Designing a minibinder against a Spirosoma response regulator

The target is a response regulator from Spirosoma, possibly one domain of it: MDDFNPPPATNRRTIQRTRILLIDDNPDQCDIIQTVLHDCMPEVDLSIASTGESAFNQLRHCLDAKQVLPRLILLDLYLPLAEDGFRIIEQAKSSDSPYRLVPITLLSQSVRQPDVQRGYDLGANSYIAKPTSYAQWLLYMESLRDYWWHTVTPPPG

The starting binder is: MSEEYEEIKKKAEEIYEKLEKEFEKLREESEGFDEEKWEQFKKIFRYAFDHNMKQYREVFEDGPDDVDEYLILYFLTLFIQFYTIELLLQ

Predicted complex (target, then binder):
Amino acid sequence: MDDFNPPPATNRRTIQRTRILLIDDNPDQCDIIQTVLHDCMPEVDLSIASTGESAFNQLRHCLDAKQVLPRLILLDLYLPLAEDGFRIIEQAKSSDSPYRLVPITLLSQSVRQPDVQRGYDLGANSYIAKPTSYAQWLLYMESLRDYWWHTVTPPPG
Amino acid sequence: MSEEYEEIKKKAEEIYEKLEKEFEKLREESEGFDEEKWEQFKKIFRYAFDHNMKQYREVFEDGPDDVDEYLILYFLTLFIQFYTIELLLQ
């Protein structure tokens, strides 16, 4: 970590807003996550898609408009079936996909080992138990904030 | 180029091993901790680490100019899952 020299963050005026894409068909969960991000990372744009089709339409629009892709995809495995979530991973991470480098964090209330293994086999980058409270969501998002925002600060030597 | 990637990979391995040892220590202090489930998740976490390092190699060689932000998120996702999985192993 200490030998890792990311490009420095530019001054605040020139930094484009970072976007996270949440793929989740539960509006109450989306509201919680949006509130948490507003409270701890108000500079992050949260985009929400309730289906794979909507998610890929938004991703395609980013490419067509030459906008920066989301830096992270939060994907609820059940949309409403687990197979729906797995299909999204498979499509996003295929060798021909322009989105294959975007990290995917898979969210599930189930930690069944076959589901976890399959998510990773298809290309998910992490698998977390879906939080059940605002406080647990805040912990996840503060960790993301602390590693992202605070570790990319020094200019190149 | 491959030497630079290998150095980063070595550092990532060291960080991963440190986290695994810290989590093992916390596990030993927890009552009811299921050692069989922990061994299963260690296999899965190692598998995930290897897949993330493969994706990182592609980002390093072919990625956009802001590749370091993707690298931070790759490692962040690995680190966060250690913290979140502890509650699920009990």

All structures and binding outcomes here are predicted, not measured.

The binder variant I15->F/E69->Q and the starting design are predicted to bind about equally: true or false? True. Binder E69 forms a salt bridge with target R71, while Q69 hydrogen-bonds to that arginine and rests against it, so a neutral polar partner seems adequate. Binder position 15 has no lasting contact either way. The starting sequence remains the working design.

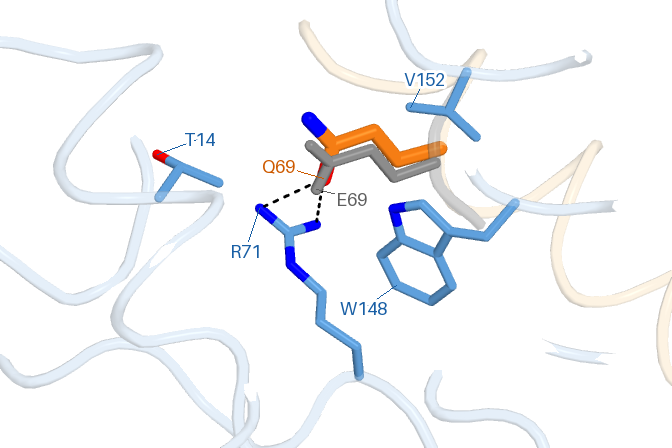
E69->Q is shown near target R71 and W148, with the old side chain gray, the new one orange and target residues blue. In every panel, a dashed line is a polar contact in that particular model; only those that persist from model to model count as bonds in the text.

Does H51->N/L76->F send predicted binding up, down, or leave it flat? Up. On binder helix 3, L76 lies against target L144 and Y147, whereas F76 contacts only L144, and binder I72 now reaches target W148. Binder position 51 only grazes target Y120 in either form. The aromatic ring may suit this hydrophobic patch, but the contacts do not settle which change helps. Both enter the working design.

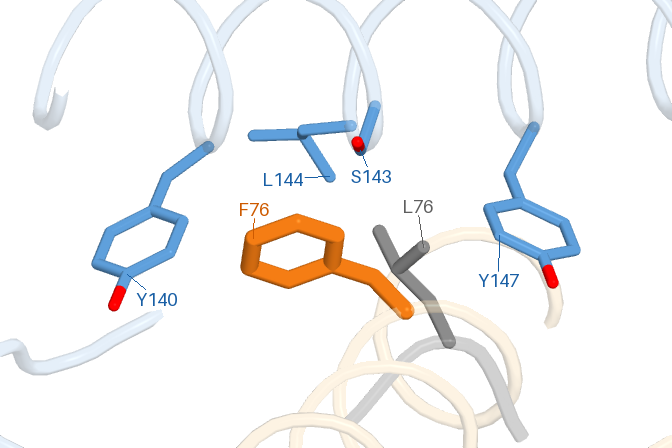
L76->F is shown with target Y140, S143, L144 and Y147.

Would I44->F/F45->L/T77->H be expected to help or hurt the interaction? It would hurt. Binder position 44 moves from target Y120 to Q113 and V116, and position 45 loses its faint touch on Y120. Binder H77 keeps the threonine's contacts with target N125 and S126, adding P103 and a hydrogen bond to T105. Lost packing around Y120 may outweigh these additions, and the working design stays as it is.

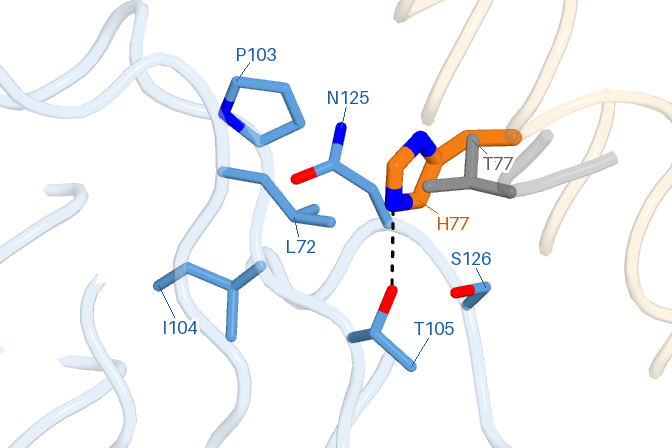
T77->H is shown with target P103, T105, N125 and S126.

Is it true that N52->E/V59->S/D68->G/L88->E would leave binding unaffected? No, predicted binding drops sharply, and the variant cannot be placed reliably on the target. In the working design, N52 hydrogen-bonds to target N125, including its backbone, while V59 and L88 cover target L101 and V111. Binder D68 only brushes target V152. Polar replacements could spoil the hydrophobic contacts, glutamate could upset the hydrogen bonds, and glycine could loosen helix 3. None is kept.

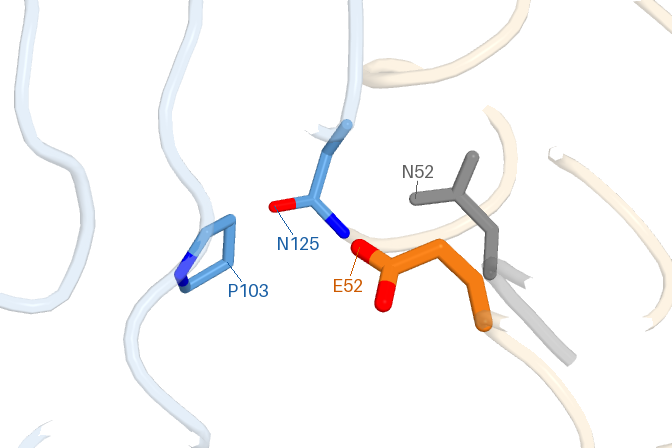
N52->E is shown near target P103 and N125, with the variant laid onto the earlier design's pose.

Would I44->M/L87->M be worth keeping for binding purposes? Not especially, since predicted binding hardly changes. Binder position 44 adds target V116 and Q117 to its Y120 contact, and position 87 adds target Q136 and Y140 to A129. The binder shifts, and its F41 leaves target V116. The flexible methionines touch more surface without evident benefit, so the working design stands.

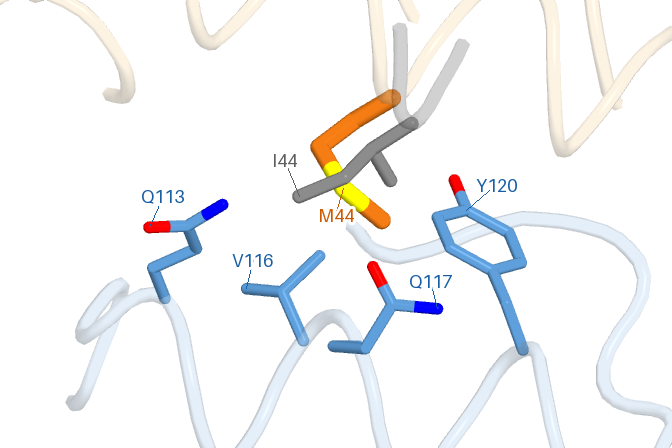
I44->M is shown with target Q113, V116, Q117 and Y120.

The K37->Q/I44->M/D50->E/Q55->D variant and the working design are predicted to bind about equally: true or false? False, the variant is predicted to bind far better. On binder helix 2, Q55 hydrogen-bonds to target K93 and N125. D55 keeps the N125 bond, forms a salt bridge with K93 and touches target L101. As the binder shifts, its position 44 trades target Y120 for V116, and its Y47 and N51 gain hydrogen bonds to target Q117 and the A124 backbone, respectively.

Binder positions 37 and 50 have no persistent contact before or after. Pairing a negative charge with the lysine is a plausible source of the gain, though it is not tested alone. All four changes join the working design.

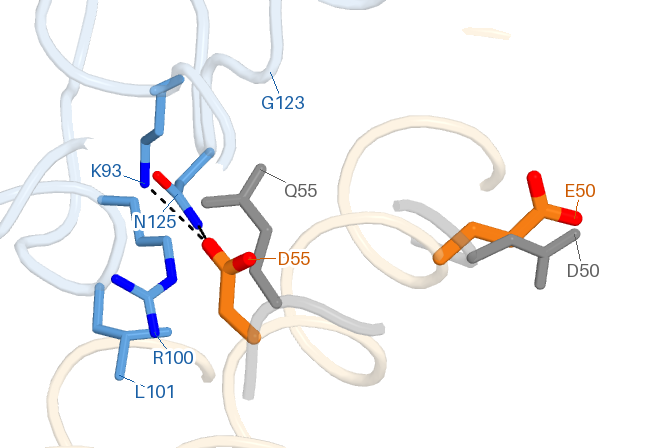
Q55->D and D50->E are shown with target K93, R100, L101 and N125.

Up, down or flat: where does A48->F/D66->Q take predicted binding? Far down, with no dependable bound arrangement. Binder A48 sits against target Y120, where a phenyl ring may not fit. Binder loop residue D66 forms a salt bridge with target R71, which neutral glutamine cannot reproduce. Either change could be responsible, and both are dropped.

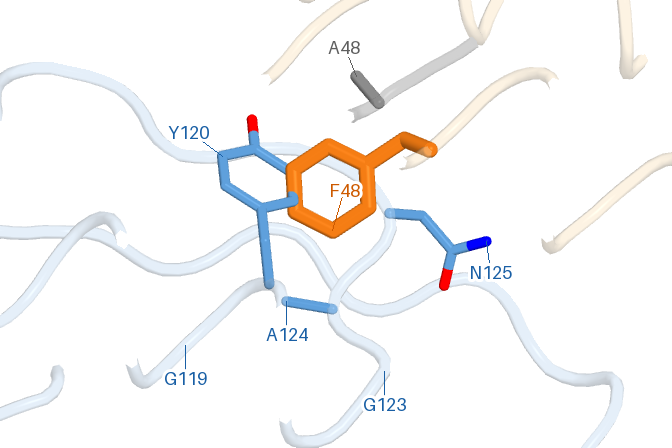
A48->F is shown near target Y120, G123 and A124, with the variant laid onto the earlier design's pose.

Would N52->Q/T84->I help or hurt the modelled interaction? It would hurt badly, leaving the binder's placement uncertain. Binder N52 hydrogen-bonds to target N125, and the longer glutamine may misplace that amide. Binder T84 contacts target I128 and A129 and hydrogen-bonds to Y140, but isoleucine has no hydroxyl to offer. Modest changes can apparently disturb closely fitted polar contacts, and the working design takes neither.

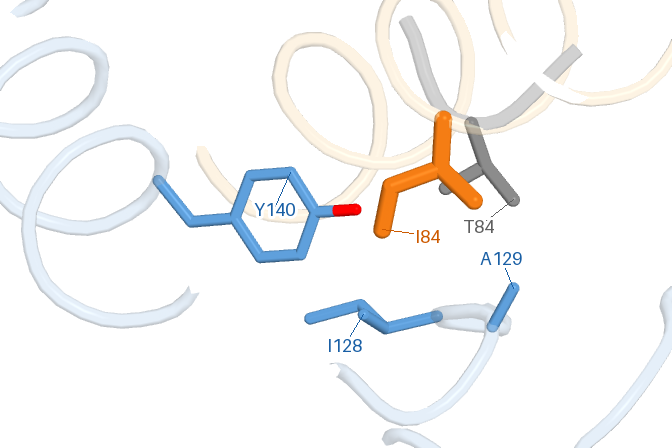
T84->I is shown with target I128, A129 and Y140.

Is it true that F33->M/D68->W/E69->D/I72->Q would leave binding unaffected? No, predicted binding falls steeply, and no trustworthy complex emerges. Binder F33 and D68 have no stable target contacts in the working design. Its I72, however, nestles against target Y147, W148 and T151, and its E69 pairs with target R71 and touches W148. Polar glutamine may suit the aromatic patch poorly, and the shorter aspartate may strain the salt bridge. The variant is set aside.

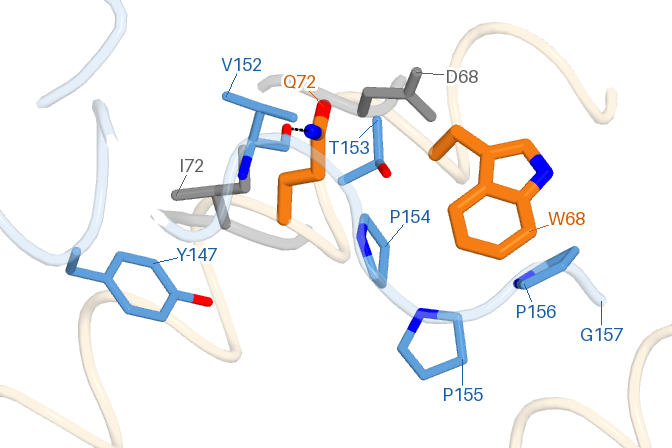
I72->Q and D68->W are shown with target Y147 and V152 through G157.

If A48->K/N51->Q were adopted, would it be worth keeping? No, predicted binding declines greatly, and the binder finds no convincing position. Lysine puts a long, charged chain where binder A48 meets target Y120. Binder N51 hydrogen-bonds to the backbone of target Y120 and A124, a geometry that glutamine may overshoot. Crowding at position 48 would also fit the phenylalanine result, although neither variant isolates it.

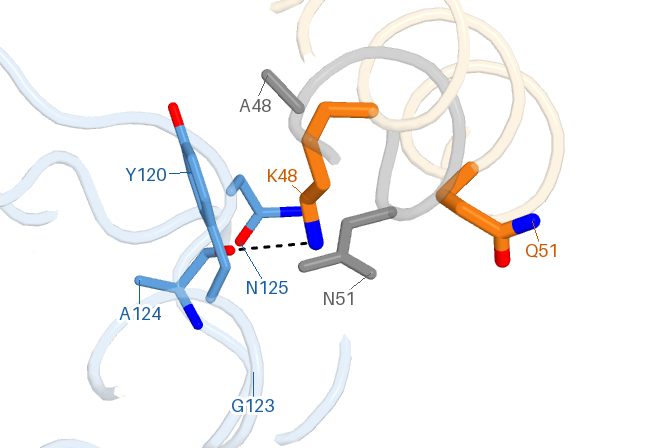
A48->K and N51->Q are shown with target Y120, G123, A124 and N125.

The E58->K/L73->D/Q81->T variant and the working design are predicted to bind about equally: true or false? False, the variant is predicted to bind far worse, and its placement is unresolved. Lysine reverses the charge of binder E58, which pairs with target R100. Aspartate puts a charge where binder L73 lies against target R71 and W148. Threonine may be too short to replace binder Q81's hydrogen bonds to target Y120 and the Y127 backbone. Any of these could contribute, and none is kept.

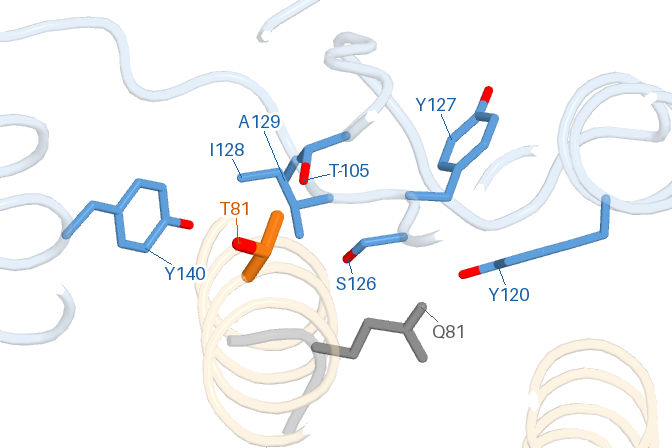
Q81->T is shown near target Y120, S126 and Y127, with the variant laid onto the earlier design's pose.

Is predicted binding up, down or flat with I80->M/Y83->I/L88->Q? Up. Binder I80 contacts target I128 and Y140, while M80 reaches target L72, T105, I128 and L144 and hydrogen-bonds to Y140 through its own backbone. Binder position 83 keeps target Y140 and exchanges L139 for S143 and L144. Binder position 88 moves from target A129 to V111 as the pose adjusts. Unbranched methionine may better fill the largely hydrophobic space between the target's strands and helix, but the credit belongs to the set. All three changes pass into the working design.

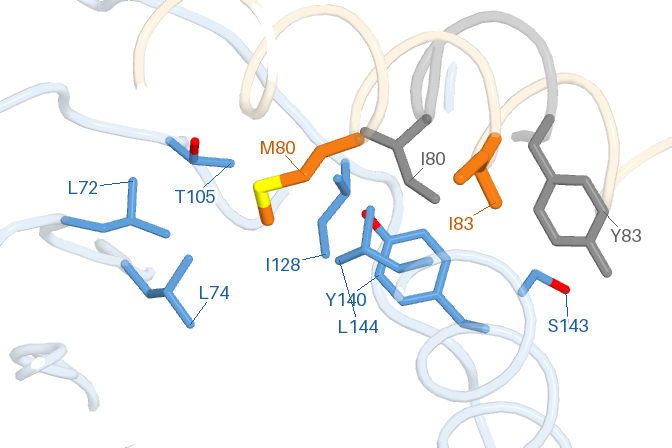
I80->M and Y83->I are shown with target L72, T105, I128, Y140 and L144.

Would F79->A/L87->M be expected to help or hurt binding? It would hurt. Binder F79 lies among target F4, Y147 and W148, whereas A79 retains only Y147, and the binder shifts. Binder position 87 touches target L139 and Y140 in both forms. Because M87 also appears in an earlier neutral variant, lost aromatic packing is the likelier cause. The working design is unchanged.

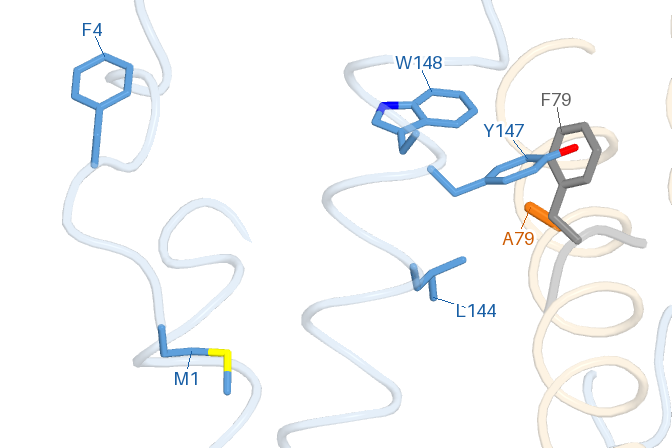
F79->A is shown with target F4, L144, Y147 and W148.

Is it true that V59->F/I72->M/F79->W/Q81->W would leave binding unaffected? No, predicted binding drops a long way. Binder W79 loses the phenylalanine's aromatic partners and merely skims target S143. Binder W81 still meets target Y127 but lacks the glutamine's hydrogen bond to Y120. Binder position 59 stays on target L101, and position 72 keeps target W148 while trading T14 for Y147, T151 and V152. The bulky tryptophans seem the likeliest trouble, and the variant is dropped.

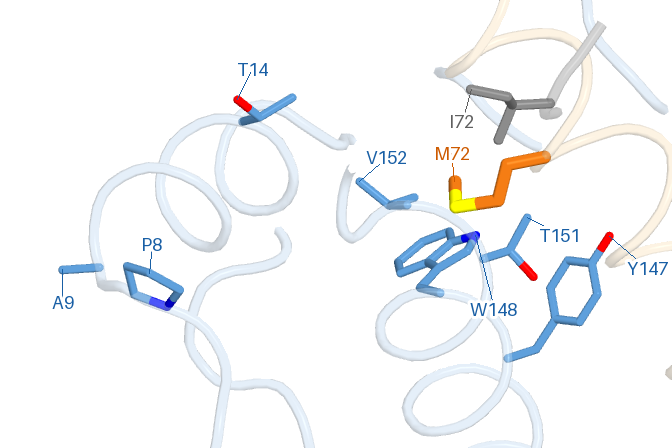
I72->M is shown with target T14, Y147, W148, T151 and V152.

Would E22->D/A48->L/E58->Q/V59->I be worth keeping for binding purposes? No, predicted binding declines severely, with no reliable model of the complex. In the working design, E22 touches target M1, V59 touches target L101, and E58 makes a salt bridge to target R100 that glutamine would forfeit. Leucine enlarges binder A48 beside target Y120. Every larger residue tried there accompanies a steep loss, which suggests a tight space, though other changes are always present.

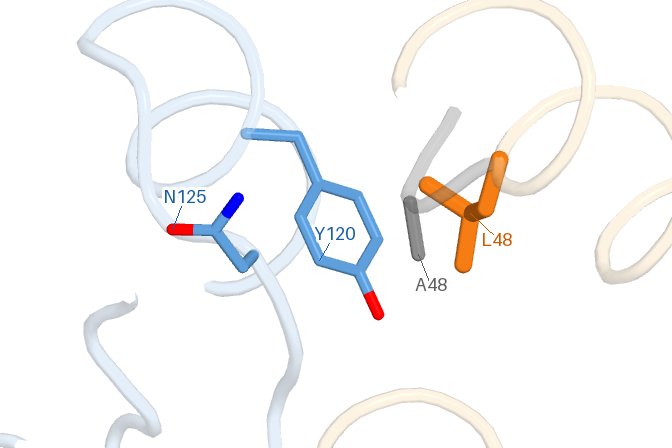
A48->L is shown with target Y120 and N125.

The best design overall carries K37->Q/I44->M/D50->E/H51->N/Q55->D/L76->F/I80->M/Y83->I/L88->Q and is predicted to bind far better than the start, with a confidently modelled interface. Its sequence is: MSEEYEEIKKKAEEIYEKLEKEFEKLREESEGFDEEQWEQFKKMFRYAFENNMKDYREVFEDGPDDVDEYLILYFFTLFMQFITIELQLQ

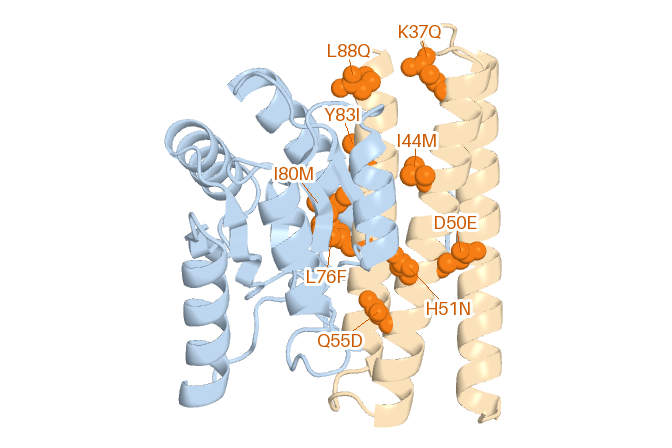
The final complex is shown with the target pale blue, the binder pale orange and side chains that differ from the start as orange spheres.

The predictions favor a binder whose second and third helices carry most of the interface, although each preference is inferred from grouped changes. On helix 2, they favor a small A48 against target Y120, short amides at 51 and 52 for hydrogen bonds around target A124 and N125, and acids at 55 and 58 facing target K93 and R100. Binder D66 and E69 pair with target R71, with glutamine apparently tolerated at 69.

On helix 3, they favor hydrophobic side chains at 72, 76, 79, 80 and 83 against the target surface around I128, Y140, L144, Y147 and W148, notably phenylalanine at 79 and methionine at 80. Binder Q81 and T84 supply hydrogen bonds alongside. The predictions argue against enlarging binder position 48, lengthening the amides at 51 and 52, placing alanine or tryptophan at 79, or making 59, 72 and 73 polar.